Client: My target is the FCP1 homology domain of TIM50, a subunit of the mitochondrial import inner membrane translocase, from Phytophthora infestans.

Its sequence is: DTPTVPVLVLDLEDTLVHSEWSRKHGWRHAKRPGVDEFLETLCQYYEIVIFSQNYGAEEIVQKLDPKQCALHILSRDATRYLNGAHVKDLSNLNRDLRQVVILDDDPAAYQLQPENAIPVTPFTNGRDRDDHELKDLIPFLKAL

My starting minibinder, 69 residues long, is: QRDLKIGANWEFKTPEEATEQIKKLRQEFWDLLAKAKSEEMRQRLKEEYIETILEFLRQFLELAREEAQ

Predicted structure:
Amino acid sequence: DTPTVPVLVLDLEDTLVHSEWSRKHGWRHAKRPGVDEFLETLCQYYEIVIFSQNYGAEEIVQKLDPKQCALHILSRDATRYLNGAHVKDLSNLNRDLRQVVILDDDPAAYQLQPENAIPVTPFTNGRDRDDHELKDLIPFLKAL
Amino acid sequence: QRDLKIGANWEFKTPEEATEQIKKLRQEFWDLLAKAKSEEMRQRLKEEYIETILEFLRQFLELAREEAQ
Repeated sequence: DTPTVPVLVLDLEDTLVHSEWSRKHGWRHAKRPGVDEFLETLCQYYEIVIFSQNYGAEEIVQKLDPKQCALHILSRDATRYLNGAHVKDLSNLNRDLRQVVILDDDPAAYQLQPENAIPVTPFTNGRDRDDHELKDLIPFLKAL
Repeated sequence: QRDLKIGANWEFKTPEEATEQIKKLRQEFWDLLAKAKSEEMRQRLKEEYIETILEFLRQFLELAREEAQ
């Protein structure tokens, strides 16, 4: 059998990007500082899955991740509605949960497996170029 | 009162020490979880692990910020 690679499940909205609507520009998606380095570094250690609770994640990810560091993109239809939230139930990944880590800004999203989660501060100001949450997490995630 | 041994007295000054300790904590957690004989024990282990990992993360991020200065 092939050795199993650990899985890193990444929320999209307010974790990797912040999205805003305006009449003048339509939807705009600001990348969180350090996201390119984050994805490019961690794809060497993890199978990366981007898991959004919204529809339309693929279009955003194509622009965010041009090197295709993420192997899979999951969206609203992969979530489970529970307790008023679209929950990312990790048991549906068919992977050994001992090797799954999820990063999400919303604790409700990982309520079924909180032991697998590393919470992240929501990226709610797309103009905050001094945000370093992702950069700081790189060495921690490599150590896991 | 604590079922997890690793993390009871955190002390690391370098990323290498932190790496060793987090790996041991996670290994201990999953090993104990696999051996747990009741849902109550599994839930207690999960709660203890979550608290421990969050405190560890907070200290790890503090170390990383200090080195970046």

Where does it sit?

Consultant: Its two helices cover a site running from target L97 and R98, across P114 to P119, to a helical stretch bearing D136, P139, F140 and A143, with L144 just beyond. Every residue we discuss numbered 97 or higher is the target's, and the rest are the binder's. All structures and binding outcomes here are computed predictions, not measurements.

Client: Trial 1 changes binder F56, which rests against target F140. Any binding benefit from F56→I?

Consultant: Yes, a predicted benefit, and this becomes the baseline for further mutations. I56 still meets F140, while binder I22 loses target A143. The smaller side chain may fit more comfortably, though the contacts don't explain the gain.

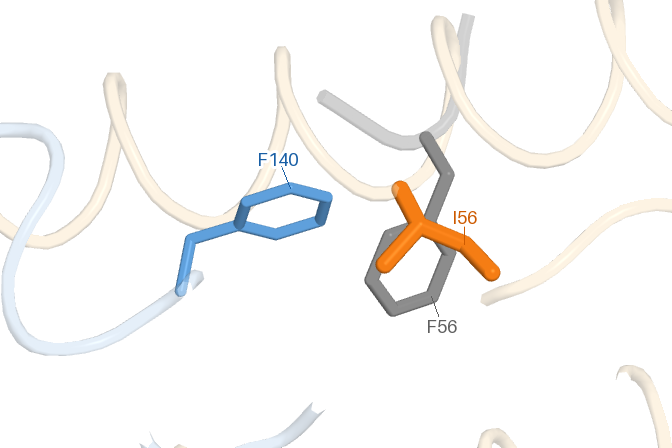
F56→I beside target F140, with the old side chain gray, the new one orange and target residues blue. Dashes in these pictures mark polar contacts in a single prediction; a bond that most other predictions lack is treated as absent in the text.

Client: Trial 2 combines Y49→N, L57→N and F60→L. Y49 touches target E115, L57 touches F140, and F60 spans P139, F140 and A143. Tell me whether this affects binding.

Consultant: It seems to: predicted binding weakens sharply. The binder has no reliable placement, so its new contacts are unknown. Removing two rings and making position 57 polar probably strips away too much nonpolar surface.

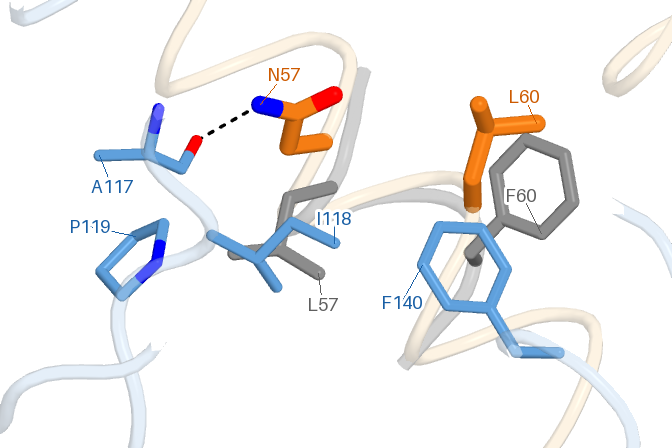
L57→N and F60→L near target A117, I118, P119 and F140, with the old binder laid onto the new pose.

Client: Trial 3 is I50→R, where isoleucine lies against target P114 and E115. Is it better, worse, or the same as the baseline?

Consultant: Worse, by prediction. R50 keeps P114 and hydrogen-bonds to the backbone of P114 and A117, but binder T19 and F60 lose target A143. The new bonds may not repay the cost of partly burying a charge.

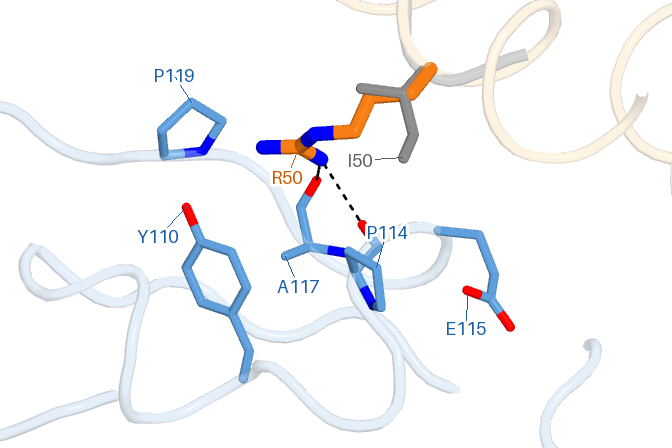
I50→R among target Y110, P114, E115 and A117.

Client: Trial 4 makes T19→W, L54→F and F60→M. T19 meets target A143, L54 meets P119, and F60 covers P139, F140 and A143. What happens to affinity?

Consultant: Predicted affinity falls steeply, and no trustworthy binding arrangement emerges. Two bulkier side chains may crowd the interface just as position 60 loses its ring, but their effects can't be separated.

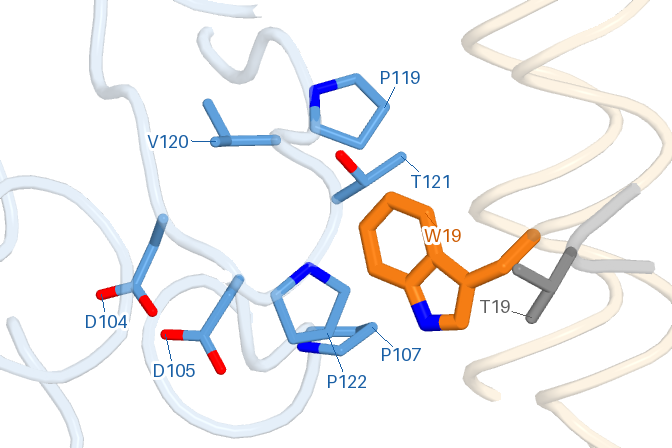
T19→W near target D104, P107, P119 and T121, with the old binder overlaid on the new pose.

Client: In trial 5, any benefit from W10→P, R42→K and F60→Y? Only F60 steadily touches the target, at P139, F140 and A143.

Consultant: No predicted benefit, no harm, so the baseline stays. Y60 keeps F140 and hydrogen-bonds to the backbone of D136 and F140. Binder R26 loses its bond to target R98, and binder L61 leaves D136, so gains and losses may cancel.

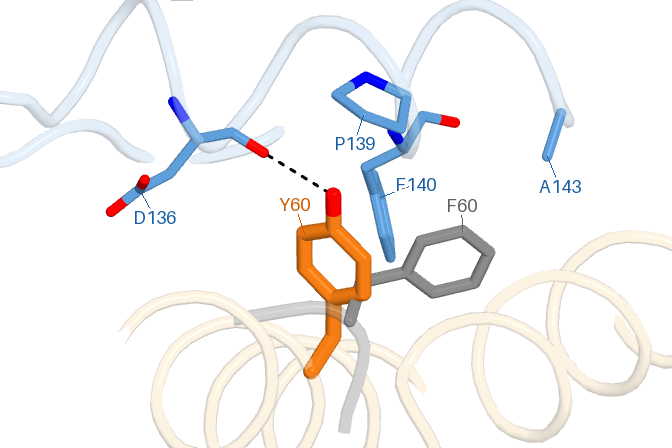
F60→Y beside target D136, P139, F140 and A143.

Client: Trial 6 has Q27→R, Y49→F and I50→R. Q27 has no stable contact, Y49 meets target E115, and I50 meets P114 and E115. Tell me whether binding changes.

Consultant: It seems to: modelled binding weakens. R27 stays clear, F49 retains E115, and R50 hydrogen-bonds to target Y110 and the backbone of P114 and A117. I suspect I50→R, which also hurts on its own.

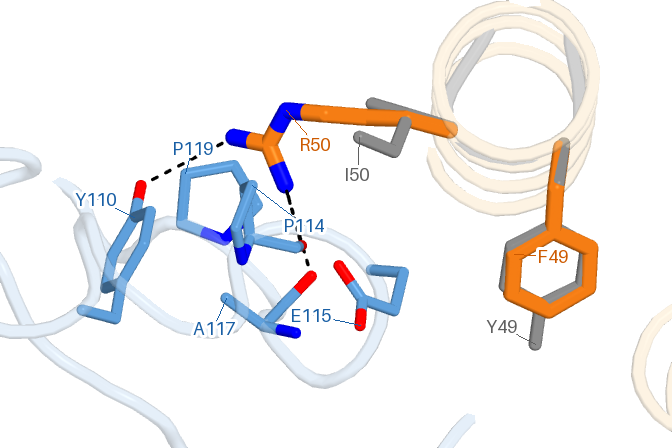
I50→R and Y49→F near target Y110, P114, E115 and A117.

Client: Trial 7 brings Y49→H, I53→M and F60→Q. Y49 contacts target E115, I53 grazes I118 and F140, and F60 covers P139, F140 and A143. Better, worse, or the same?

Consultant: Far worse in the prediction, with no dependable pose to inspect. Polar glutamine is plausibly a poor substitute for a ring on that hydrophobic patch, although the other mutations could contribute.

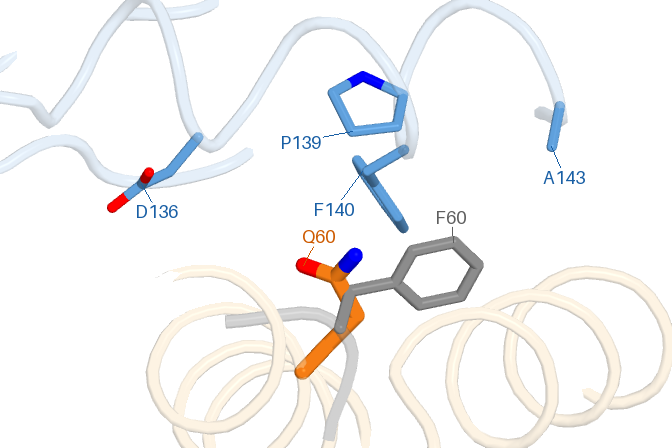
F60→Q with target D136, P139, F140 and A143.

Client: Trial 8 uses Y49→N, I53→E and L54→W. Y49 leans on target E115, I53 brushes I118 and F140, and L54 meets P119. What does that do to affinity?

Consultant: It lowers predicted affinity greatly. W54 reaches target Y110 and P119 and bonds to the A117 backbone, but N49 and E53 make no lasting contact. Losing the ring at 49 and putting a charge near hydrophobic residues probably outweigh anything tryptophan adds.

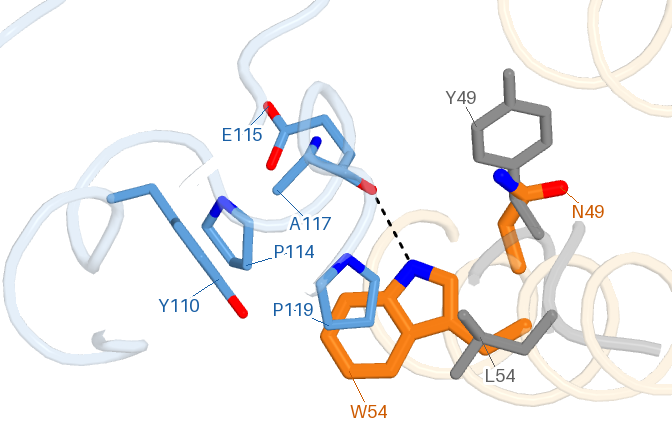
L54→W and Y49→N near target Y110, E115, A117 and P119.

Client: For trial 9, any benefit from T19→V, W30→Y and K46→R? T19 touches target A143, W30 covers R98, E115 and N116, and K46 forms a salt bridge with E115.

Consultant: None. The set is a large predicted liability. V19 keeps A143, Y30 touches R98 and E115 and hydrogen-bonds to N116, and R46 keeps the bridge. With so much retained, the contacts hardly explain the drop; tryptophan's breadth or lysine's shape may matter.

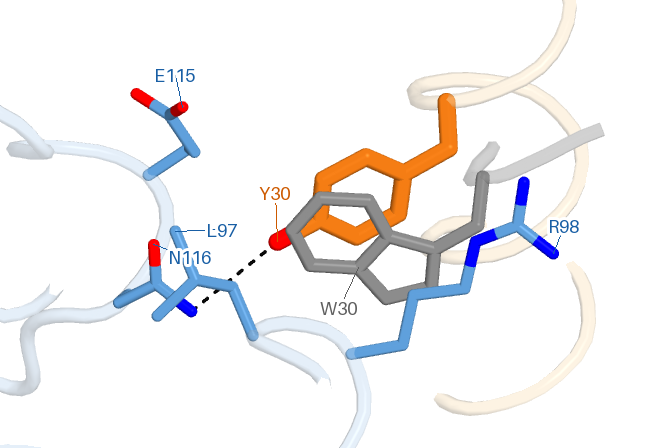
W30→Y among target L97, R98, E115 and N116.

Client: Trial 10 combines K46→R, E55→R and L57→Y. K46 bridges to target E115, E55 has no steady partner, and L57 meets F140. Tell me whether binding is affected.

Consultant: It seems so: computed binding weakens greatly. R46 keeps the bridge, R55 stays free, and Y57 reaches target I118, L137 and F140, while binder F60 loses P139. A buried hydroxyl may be costly, though K46→R, shared with trial 9, is also suspect.

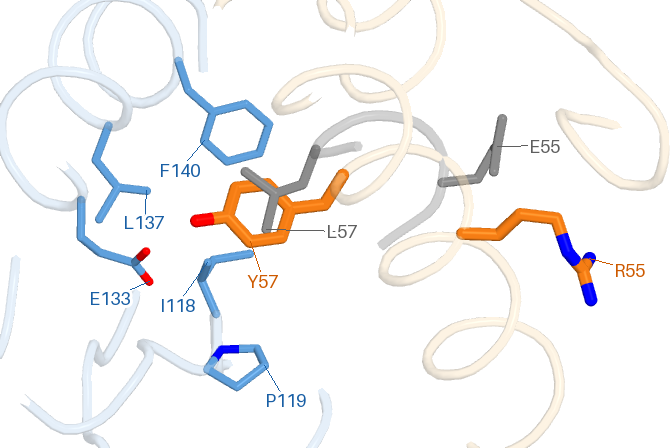
L57→Y and E55→R near target I118, L137 and F140.

Client: Trial 11 is I22→M alone, at a residue touching target L144. Is that better, worse, or the same?

Consultant: Predicted to be worse, even though M22 reaches target F140 and A143 as well as L144. Holding a long, flexible side chain in place may cost more than those contacts return.

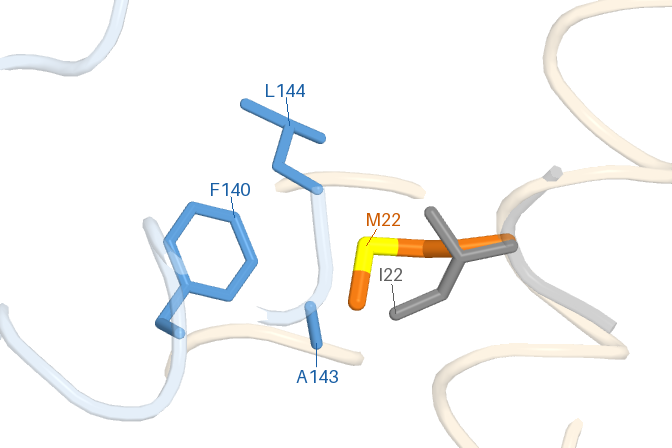
I22→M beside target F140, A143 and L144.

Client: Trial 12 makes W30→A, K46→H and L61→G. W30 covers target R98, E115 and N116, K46 bridges to E115, and L61 touches D136. What happens to affinity?

Consultant: Expected affinity drops sharply, and the binder shifts. A30 retains only E115, H46 trades the bridge for contact with target Y110 and P114, and G61 scarcely reaches D136. Lost packing and charge pairing probably both matter, and glycine may loosen the helix.

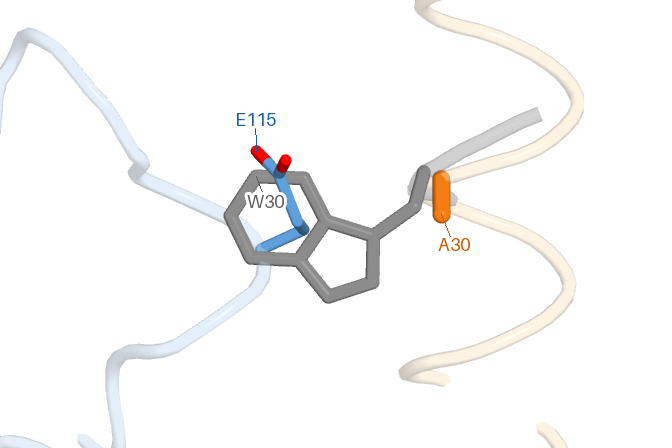
W30→A near target E115, with the old binder superimposed on the new pose.

Client: In trial 13, any benefit from T19→I, L61→K and A68→R? T19 meets target A143, L61 meets D136, and A68 has no regular contact.

Consultant: Yes, a slight predicted benefit, and all three enter the baseline. I19 keeps A143, K61 forms a salt bridge with target E133, and R68 bridges to D136 while resting on H132. Positive charges plausibly suit this acidic stretch, though no mutation is isolated.

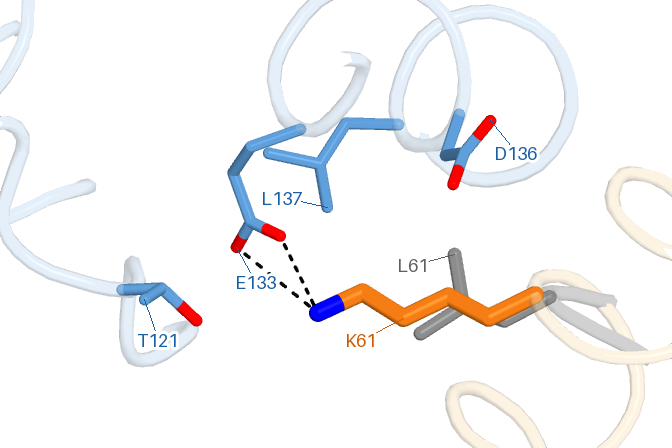
L61→K near target T121, E133, D136 and L137.

Client: Trial 14 has I22→V, I53→F and F60→Y. I22 touches target L144, I53 skims I118 and F140, and F60 covers P139, F140 and A143. Tell me whether binding changes.

Consultant: It seems to: predicted binding improves slightly, and these carry forward. V22, F53 and Y60 all touch F140, with F53 also meeting I118 and Y60 hydrogen-bonding to the D136 backbone. Binder I19 gains F140 as I56 loses it. Enclosing that ring more fully may be what helps.

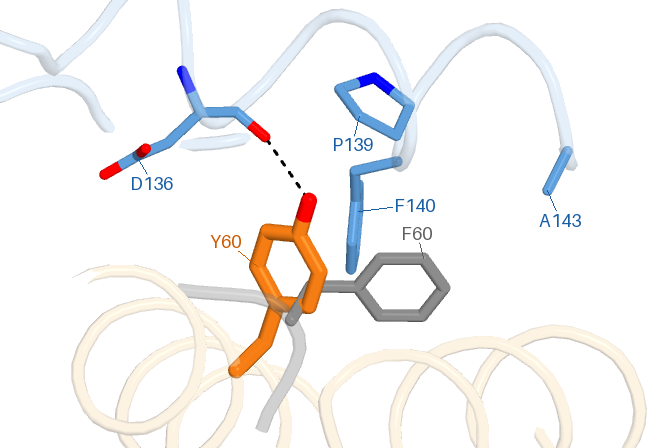
F60→Y with target D136, P139, F140 and A143.

Client: Trial 15 makes I50→H, Y60→F and R68→N. I50 meets target P114 and E115, Y60 engages D136 and F140, and R68 engages H132 and D136. Better, worse, or the same?

Consultant: Worse, as modelled. H50 only grazes target P114, A117 and P119, F60 touches P139 and F140 without the hydrogen bond, and N68 loses contact. Looser packing and the lost bonds to D136 could each contribute.

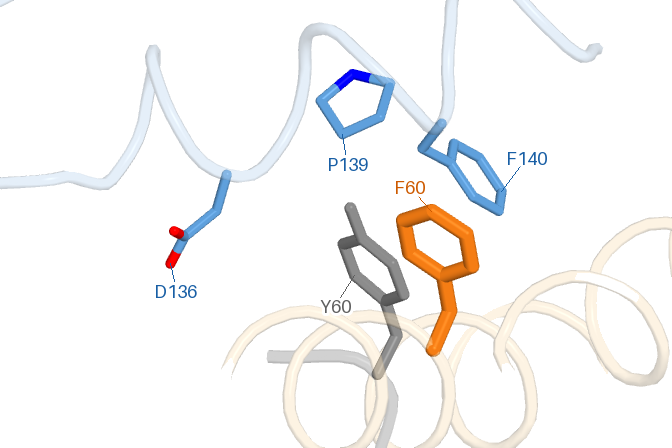
Y60→F beside target D136, P139 and F140.

Client: Trial 16 is I50→F, again replacing the contact with target P114 and E115. What does it do to affinity?

Consultant: Nothing meaningful; predicted affinity holds steady, and I50 stays. F50 lies against target P114 and P119, suggesting there is room for a larger nonpolar group but no reward for it.

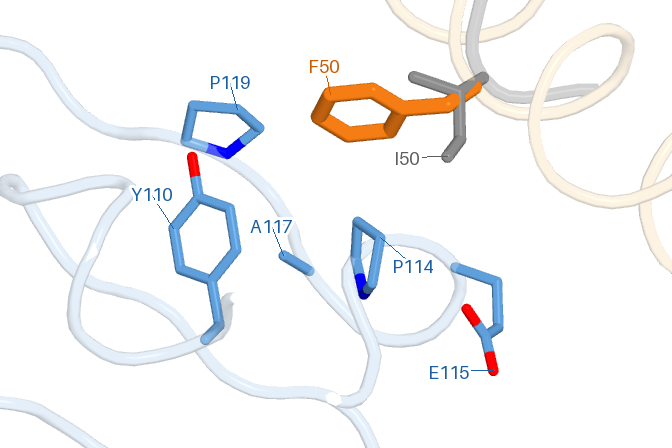
I50→F among target P114, E115 and P119.

Client: For trial 17, any benefit from W10→M, Q27→E and I56→F? None of these residues steadily touches the target in the baseline.

Consultant: Yes, a predicted benefit, making this the baseline. M10 and F56 have no steady contact, and E27 just brushes target R98. However, binder D31 gains a salt bridge with R98, and binder W30 adds target L97 and E115. Extra negative charge near R98 may help, but the credit can't be assigned.

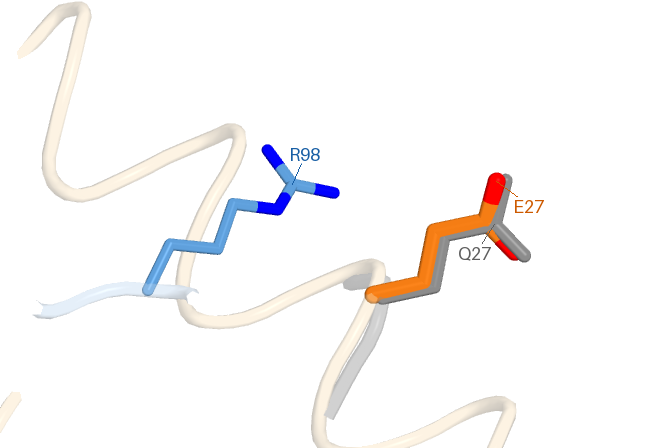
Q27→E near target R98.

Client: Trial 18 combines Q21→G, K35→A and Y49→F. Only Y49 has a steady target contact, with E115. Tell me whether binding is affected.

Consultant: It doesn't appear to be in the prediction, so the baseline stands. G21 and A35 stay off the target and F49 keeps E115, suggesting that the hydroxyl at 49 is dispensable.

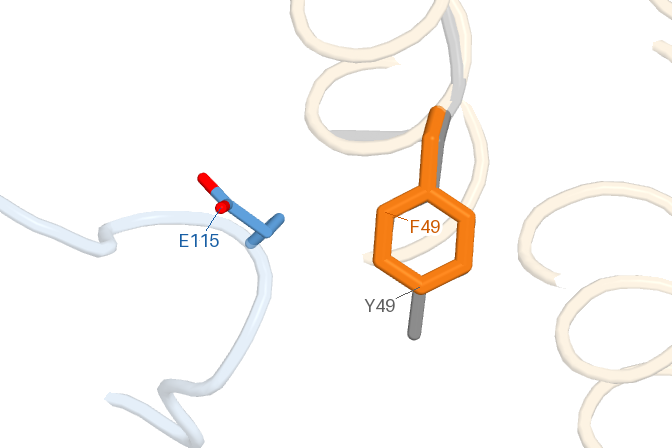
Y49→F beside target E115.

Client: Trial 19 has K23→V, I50→R and L57→F. K23 grazes target A143 and L144, I50 meets P114 and E115, and L57 meets I118 and F140. Better, worse, or the same?

Consultant: About the same by prediction, so none is kept. V23 touches A143, R50 bonds to the backbone of P114 and A117, and F57 spreads over target I118, P119, L137 and F140. Added nonpolar contact may offset arginine's earlier penalty.

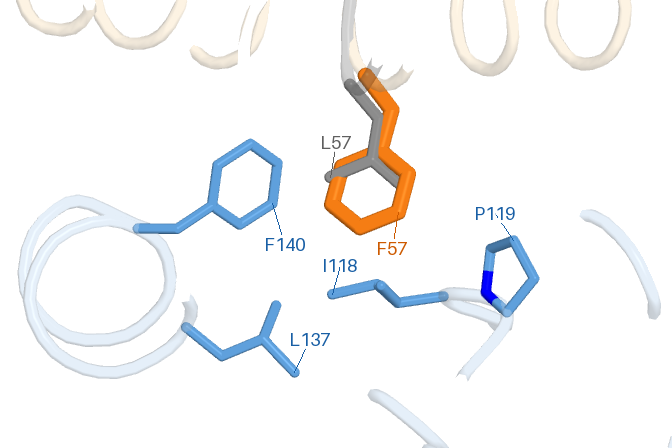
L57→F among target I118, P119, L137 and F140.

Client: Which design is best overall?

Consultant: The one from trial 17, predicted to bind far better than the start. It carries W10→M, T19→I, I22→V, Q27→E, I53→F, F60→Y, L61→K and A68→R, with position 56 back to phenylalanine.

Its sequence is: QRDLKIGANMEFKTPEEAIEQVKKLREEFWDLLAKAKSEEMRQRLKEEYIETFLEFLRQYKELAREERQ

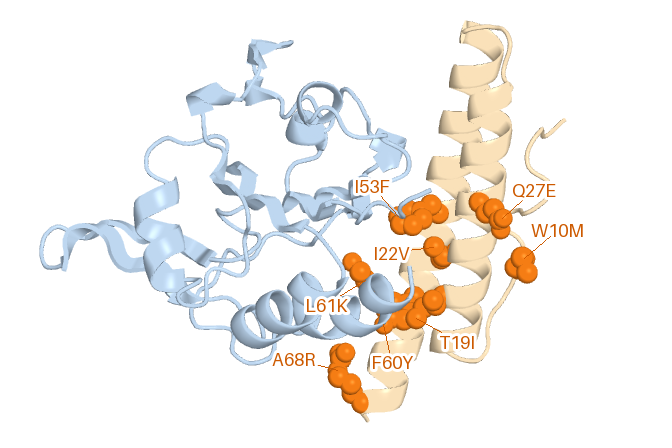
The whole final complex, with the target pale blue, the binder pale orange and side chains that differ from the start as orange spheres.

Client: So what does this target want from a binder?

Consultant: The predictions favor a hydrophobic enclosure around target F140 and neighboring I118: branched side chains at binder 19 and 22, phenylalanine at 53, a nonpolar residue at 57, and tyrosine or phenylalanine at 60. Along target P114, E115 and P119, they favor a ring at binder 49, a nonpolar residue at 50 and keeping L54, with binder W30 covering the patch around target R98.

Around that core they favor complementary charges, pairing binder K46, K61, R68 and D31 with target E115, E133, D136 and R98, respectively.

They disfavor sets that put polar side chains at binder 53 or 57, remove the ring at 60, shrink W30 or replace K46, though grouped mutations leave individual blame uncertain. I22→M and I50→R each lower predicted binding alone despite making new contacts, so judge a side chain by how well its chemistry fits the patch as well as by what it touches.